Mutating a nanobody against a Sphingomonas phage tail protein

The target was a phage tail protein from an unclassified Sphingomonas, possibly just one domain of it. The binder was a 114-residue nanobody.

Target sequence: MTKTIYSIGCVHVETGKSLPPTLTITADGIVESGGWTNPTLSKHIYITPPEDGVQGYDFVADEPDGMVIQVLTPVKTTYTDRQEDWVTAVAIHSATNTVTVTLAVSVTVP

Starting nanobody: QVQLQESGGGLVQAGGSLRLSCAASGSVSSIDYMGWYRQAPGKQREFVAISQESWTPYAGSVKGRFTISRDNAKNTVYLQMNSLEPEDTAVYYCNVIKGYSHYWGQGTQVTVSA

Predicted structure:
Amino acid sequence: MTKTIYSIGCVHVETGKSLPPTLTITADGIVESGGWTNPTLSKHIYITPPEDGVQGYDFVADEPDGMVIQVLTPVKTTYTDRQEDWVTAVAIHSATNTVTVTLAVSVTVP
Amino acid sequence: QVQLQESGGGLVQAGGSLRLSCAASGSVSSIDYMGWYRQAPGKQREFVAISQESWTPYAGSVKGRFTISRDNAKNTVYLQMNSLEPEDTAVYYCNVIKGYSHYWGQGTQVTVSA
Repeated sequence: MTKTIYSIGCVHVETGKSLPPTLTITADGIVESGGWTNPTLSKHIYITPPEDGVQGYDFVADEPDGMVIQVLTPVKTTYTDRQEDWVTAVAIHSATNTVTVTLAVSVTVP
Repeated sequence: QVQLQESGGGLVQAGGSLRLSCAASGSVSSIDYMGWYRQAPGKQREFVAISQESWTPYAGSVKGRFTISRDNAKNTVYLQMNSLEPEDTAVYYCNVIKGYSHYWGQGTQVTVSA
């Protein structure tokens, strides 16, 4: 079963200058046991773009099935996404915290 | 596929210092995390510290006293333990995470006497 991870440790975002522009998000976080698999980001979907320009994601992974060691365990993911033209920041959510990264904007004169 | 060898444990008086080492061998390319856990008698194993390039979290009980570091050329992680207290007495386990796989060492005993 896919669930939101316990907490976010570190988030790094790199913007690509392709057409369309891309985001590469690298995140580290904590789960509460061993045995979790498939860490990734689950992108929030909006009917209309948020006014604050923040694209949300949940940091998720698949729960273990069966016996696992009950220790805090790090997980990481690298996720590539298209940067929609309204996006000025990304927010990565866990069960206990949210990390928001404001994106640097490249200014190109038409 | 990863073998771990811990060393550096022993008996020390309160206030003393020890440095633990854990060398990884075998299939050691692309290790995601190296870290330390500990287990005191009658307690569950607990997190101590993890080393990843830009992120090195510590358990609250050891923050400021313990320092994790890593030598990537030797695939070795260290735990410098200063200002040791009797409550730090435990078996310390090295842990390596590569992909979804967890590798554990056999543990090294640290005993801190009053």

The site spanned strands carrying target residues Gly9, Cys10, Asp28 to Ile30 and Thr73 to Lys76, along with loops around Thr37 and Val71. Numbering runs sequentially along each chain, not by an antibody scheme. Every structure and outcome here was computed, and none was measured in a lab.

At the start, the nanobody's CDR1 placed Asp32 against target Lys76. Its neighbor Tyr33 lay along target Pro74, Val75 and Lys76, hydrogen bonding to Asp28 and the Val75 backbone. In CDR2, Trp55 covered target Gly9, Cys10, Asp28 to Ile30 and Pro74, while Tyr100 in CDR3 reached the Thr37 loop. All mutations were in the nanobody, and each mutant was built from and compared with the running best.

The first mutant, Ser54→Arg in CDR2, gave a gain in predicted binding over the starting design. Serine had only grazed target Cys10, whereas the longer arginine reached His12. Its added reach or its positive charge may have helped. Arg54 was carried forward.

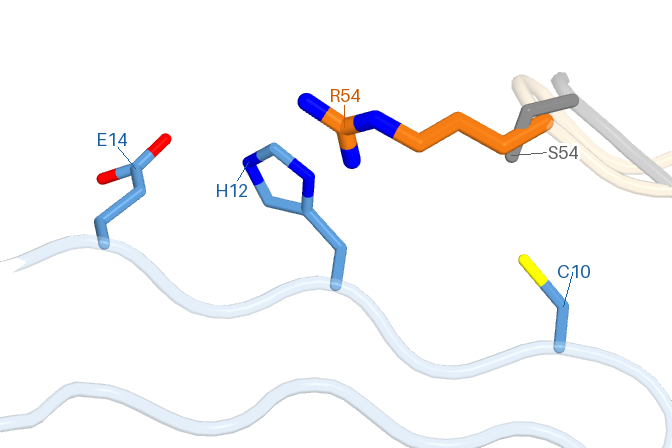
Ser54→Arg near target Cys10, His12 and Glu14, with the old side chain gray, the new one orange and target residues blue. Here and below, any dashes link polar atoms that lie close in one sampled model; the text follows the consensus of the predictions, so the two can differ.

Combining Asp32→Lys, Tyr33→Trp and Ile50→Leu made the nanobody bind far worse in the prediction. It could no longer be placed reliably on the target. In the running best, Asp32 formed a salt bridge with target Lys76, and Tyr33 and Ile50 both touched Pro74. A lysine facing Lys76 could repel it, but the three mutations could not be judged separately.

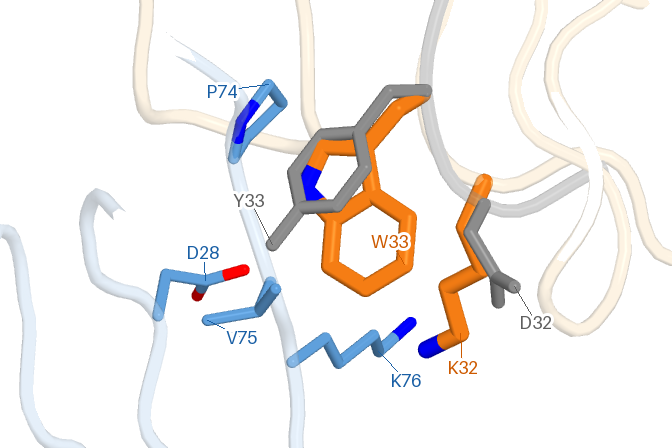
Tyr33→Trp and Asp32→Lys, overlaid on the earlier pose, beside target Asp28 and Pro74 to Lys76.

The calculations indicated that Tyr100→Trp disfavored complex formation. Tryptophan still lay against target Thr37, Asn38 and Pro39, but tyrosine's hydrogen bond to the Asn38 backbone was gone. The larger ring gained no new partners and may have suited this loop less well.

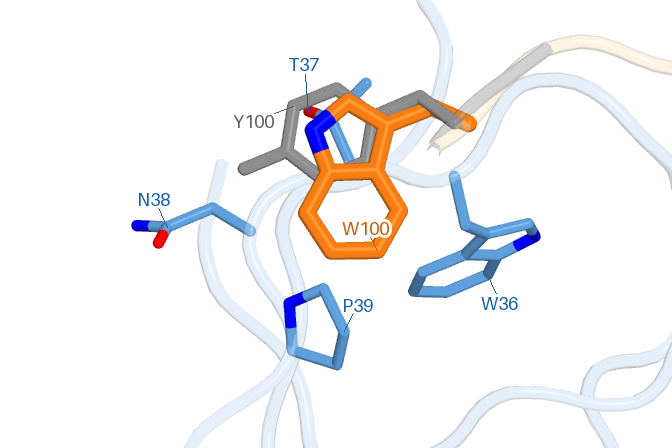
Tyr100→Trp beside target Trp36 to Pro39.

Against the target, the Arg54→Lys mutant was predicted to perform on par with the running best. Lysine gave up the contact with target His12 and merely brushed Cys10, much as serine had. That suggested the earlier gain owed more to positive charge than to touching His12. Arg54 stayed.

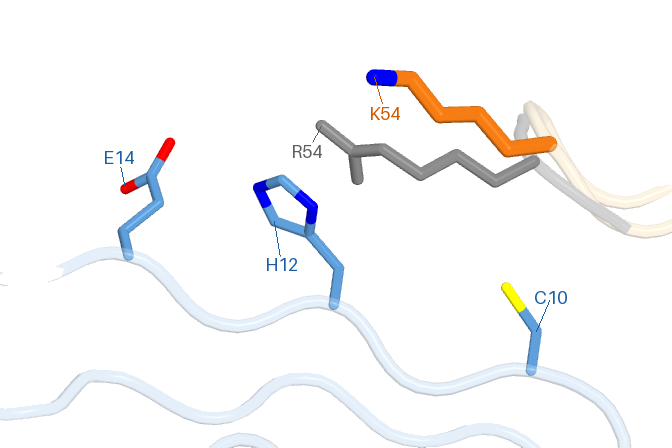
Arg54→Lys near target Cys10, His12 and Glu14.

With Tyr33→Arg and Arg54→Trp, the nanobody was expected to bind far less avidly. No dependable binding arrangement emerged. The pair removed both the ring lying along target Pro74 to Lys76 and the positive charge near His12, and either loss could have contributed.

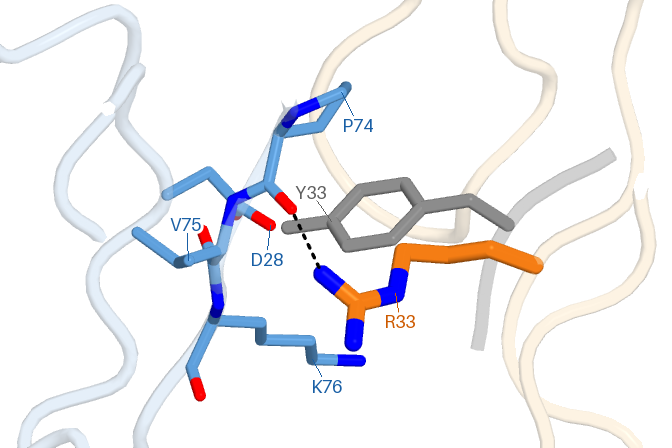
Tyr33→Arg beside target Asp28 and Pro74 to Lys76.

Gln52→Arg with Gly99→Asp rendered the nanobody a much weaker predicted binder. Its position on the target became uncertain. Gln52 had lightly touched target Asp28 and Lys76, and Gly99 had no lasting contact. Arginine might have crowded the site, or replacing glycine might have altered CDR3, but the contacts did not settle it.

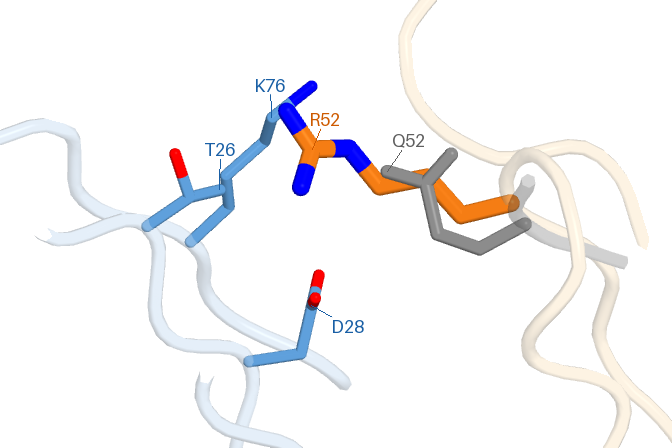
Gln52→Arg, overlaid on the earlier pose, near target Thr26, Asp28 and Lys76.

For Tyr33→Val, the computed result was a large loss relative to the running best. This mutation alone left the complex without a trustworthy structure. Short, branched valine probably could not cover target Pro74, Val75 and Lys76 as the flat ring had.

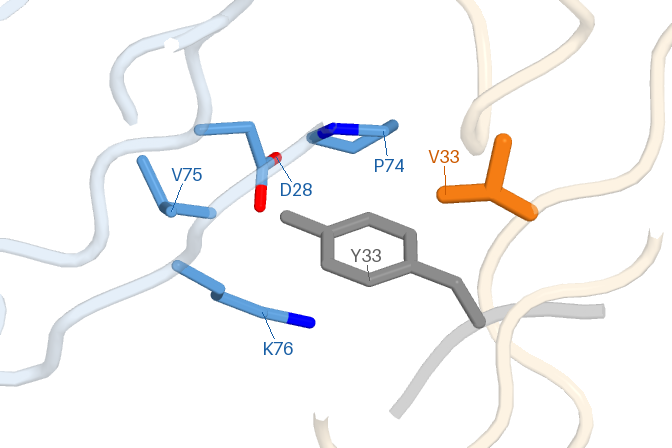
Tyr33→Val beside target Asp28 and Pro74 to Lys76.

Asp32→Ile and Tyr100→Glu together made modelled binding far worse. The nanobody found no convincing placement. Isoleucine could not form the salt bridge with target Lys76, and glutamate put a charge where a ring had rested on Thr37 to Pro39. Their separate costs were unknown.

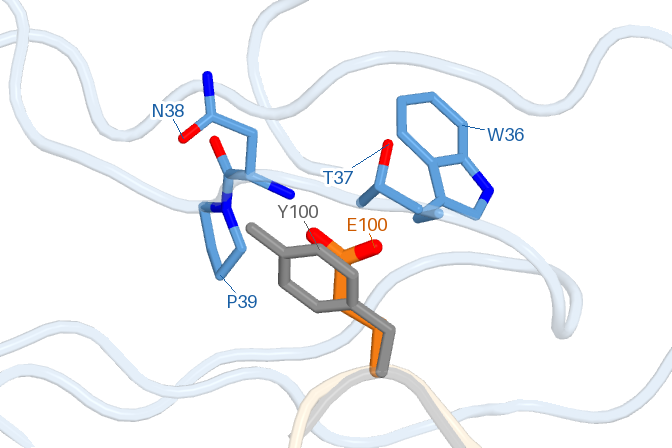
Tyr100→Glu, overlaid on the earlier pose, beside target Trp36 to Pro39.

According to the calculations, Asp32→Thr strongly disfavored the complex. Threonine kept only a glancing contact with target Lys76, and the salt bridge disappeared. Since threonine is polar and close to aspartate in size, the missing negative charge was the likely cause.

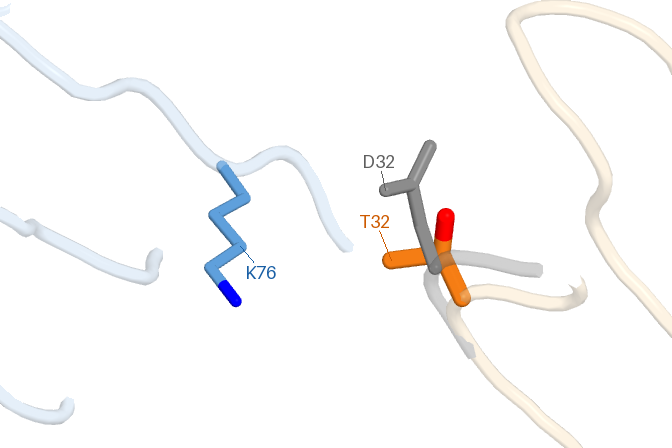
Asp32→Thr beside target Lys76.

The Asp32→Leu mutant performed far worse than the running best in the prediction. Its docking was too uncertain to read contacts from. Leucine resembles aspartate in shape but has no charge to offer target Lys76, which again pointed to the salt bridge.

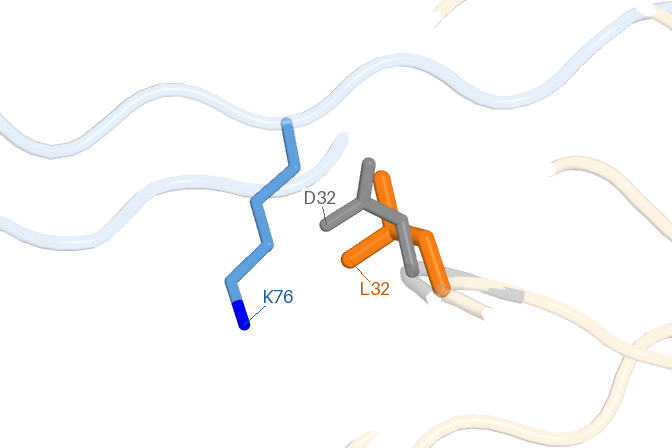
Asp32→Leu beside target Lys76.

With Gln52→Phe, the nanobody was predicted to bind much less avidly. No reliable complex formed in the model. Although glutamine had made only faint contact with target Asp28 and Lys76, a bulky, nonpolar ring was probably a poor fit beside those charges.

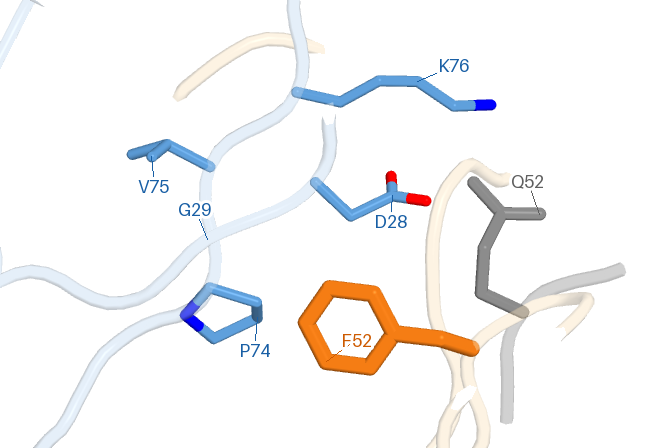
Gln52→Phe near target Asp28, Gly29 and Pro74 to Lys76.

Ile50→Val with Tyr100→Leu rendered the nanobody a stronger predicted binder. Valine kept the contact with target Pro74. Leucine touched only Thr37, giving up Asn38, Pro39 and the backbone hydrogen bond, and the nanobody's His102 left target Thr73. These thinner contacts did not explain the gain, and neither mutation could be credited alone. Both were carried forward.

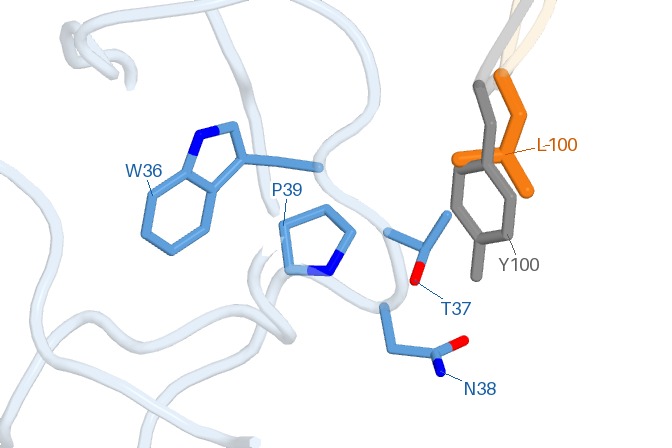
Tyr100→Leu beside target Trp36 to Pro39.

Asp32→Glu, Ile97→Trp and Leu100→Tyr produced a large loss in computed binding. The nanobody's placement was unresolved. Glutamate kept the charge facing target Lys76 but lengthened the side chain, while tryptophan added bulk where Ile97 had met Pro74. Either could have disturbed the fit, and tyrosine at 100 had been tolerated before.

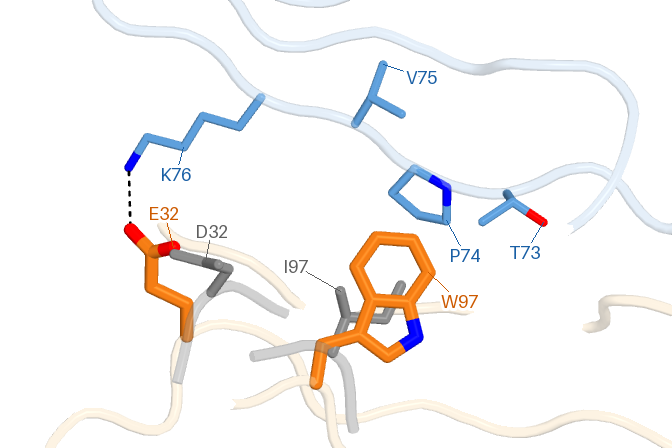
Ile97→Trp and Asp32→Glu beside target Thr73 to Lys76.

Leu100→Trp made the nanobody bind worse in the model. Tryptophan touched target Asn38 and Pro39 as well as Thr37, and the nanobody's His102 regained target Thr73. Tryptophan had now trailed both tyrosine and leucine here, so covering more of this loop was evidently no benefit in itself.

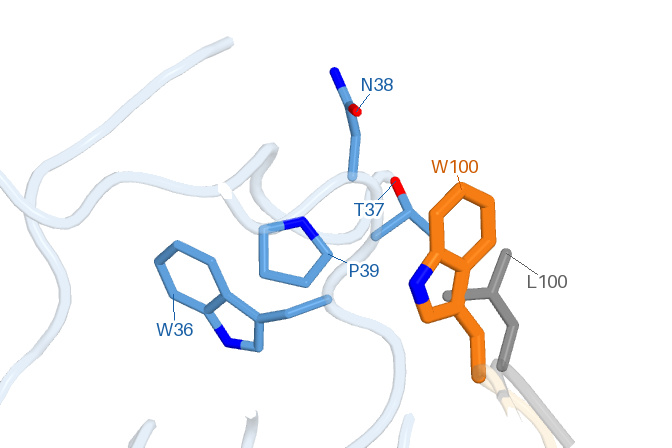
Leu100→Trp beside target Trp36 to Pro39.

The calculations indicated that Tyr33→Lys, Gln52→Lys and Leu100→Tyr together heavily disfavored complex formation. They yielded no credible bound structure. The ring at 33 was gone, and both new lysines would have been near target Lys76 as well as Asp28. Lost packing and charge repulsion were plausible causes, though neither was isolated.

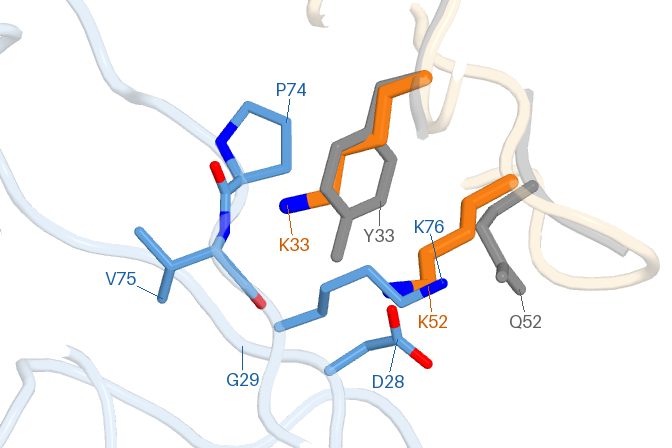
Tyr33→Lys and Gln52→Lys, overlaid on the earlier pose, near target Asp28, Gly29 and Pro74 to Lys76.

The mutant carrying Asp32→Val and Arg54→Tyr was predicted to perform far below the running best. Where it sat on the target was unclear. Losing the salt bridge to target Lys76 may have been enough, given the single mutants at 32, so little could be learned about tyrosine at 54.

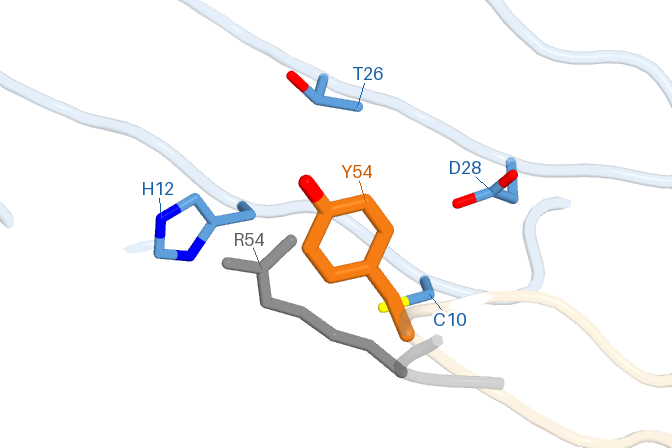
Arg54→Tyr, overlaid on the earlier pose, near target Cys10, His12, Thr26 and Asp28.

With Tyr33→Phe, Val50→Ser and Gln52→Asn, the nanobody was expected to bind more avidly. Phenylalanine still lay along target Pro74 to Lys76, without tyrosine's hydrogen bonds, and Asn52 now hydrogen bonded to target Asp28. The nanobody's Arg54 met target Thr26 and formed a salt bridge with Asp28, though it also came near the like charge of Lys76. Ser50 only skimmed target Pro74, and the nanobody's Trp55 lost contact with that proline. The new pairing around Asp28 may have outweighed the losses, but no single mutation could take the credit. All three were carried forward.

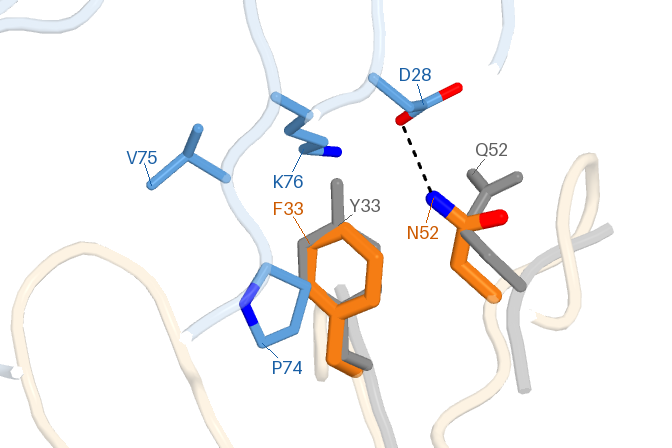
Tyr33→Phe and Gln52→Asn beside target Asp28 and Pro74 to Lys76.

Glu53→Ala, Trp55→Phe and Leu100→Thr rendered the nanobody much less potent at binding in the prediction. It had no well-defined position on the target. Glu53 had made no steady contact and Leu100 had touched only target Thr37, whereas Trp55 had covered Gly9, Cys10 and Asp28 to Ile30. Shrinking that ring was the likeliest cause, but it was not tested alone.

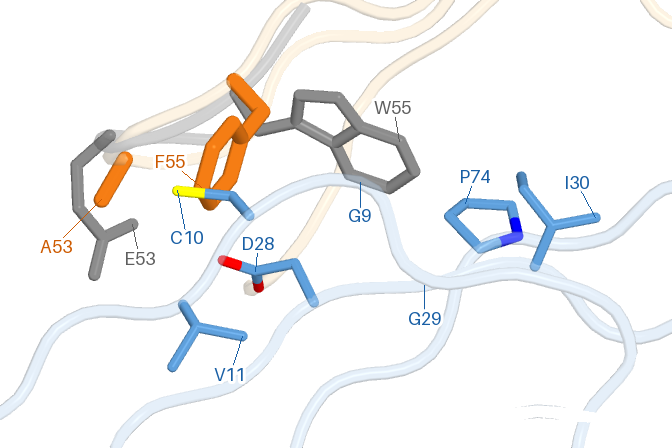
Trp55→Phe and Glu53→Ala, overlaid on the earlier pose, near target Gly9 to Val11, Asp28 to Ile30 and Pro74.

For Phe33→Met, the result was a steep drop in predicted binding. Methionine retained target Pro74 but lost Val75 and Lys76. A flexible hydrophobic chain apparently could not replace a flat ring along this strand.

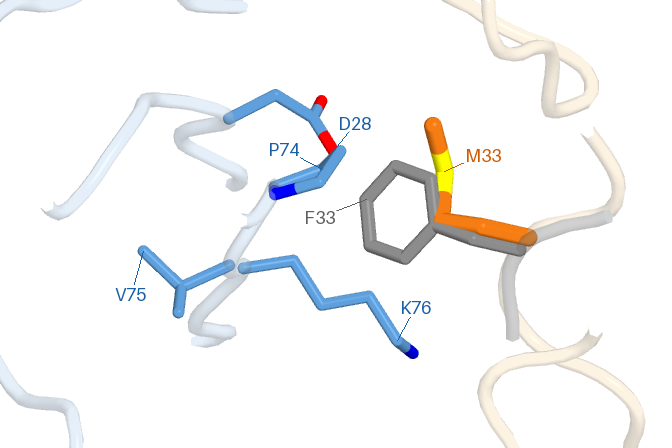
Phe33→Met beside target Asp28 and Pro74 to Lys76.

The best design overall carried Tyr33→Phe, Ile50→Ser, Gln52→Asn, Ser54→Arg and Tyr100→Leu. It was predicted to bind far better than the starting nanobody, with a confidently modelled interface.

Final nanobody: QVQLQESGGGLVQAGGSLRLSCAASGSVSSIDFMGWYRQAPGKQREFVASSNERWTPYAGSVKGRFTISRDNAKNTVYLQMNSLEPEDTAVYYCNVIKGLSHYWGQGTQVTVSA

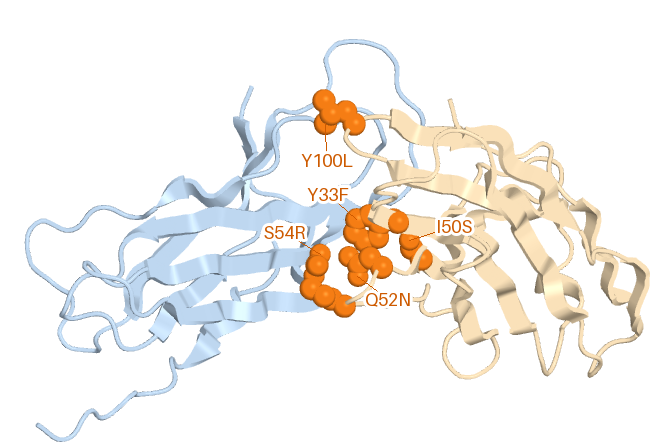
The whole final complex, with the target pale blue, the nanobody pale orange and side chains that differ from the start shown as orange spheres.

For this target, the predictions most clearly favored two neighboring nanobody residues: aspartate at 32, paired with target Lys76, and phenylalanine or tyrosine at 33, lying along Pro74 to Lys76. They also favored a positive side chain at 54 and, in combination with other mutations, a compact polar one at 52. In the best design, Arg54 and Asn52 both engaged target Asp28.

The favored designs all kept Trp55 over the target's Gly9 and Gly29 patch and Ile97 against Pro74, although neither was mutated alone. Framework residues Tyr37, Arg45, Phe47 and Trp104, which met the target's Ile69 to Leu72 loop in the best design, were never varied. Position 50 accepted smaller side chains, and position 100 accepted leucine or tyrosine against target Thr37.

The predictions argued against uncharged residues at 32, nonaromatic residues at 33, a bulky ring at 52 and tryptophan at 100. They favored keeping the salt bridge to Lys76 and the ring beside it, and matching polar partners to Asp28, over simply adding bulk.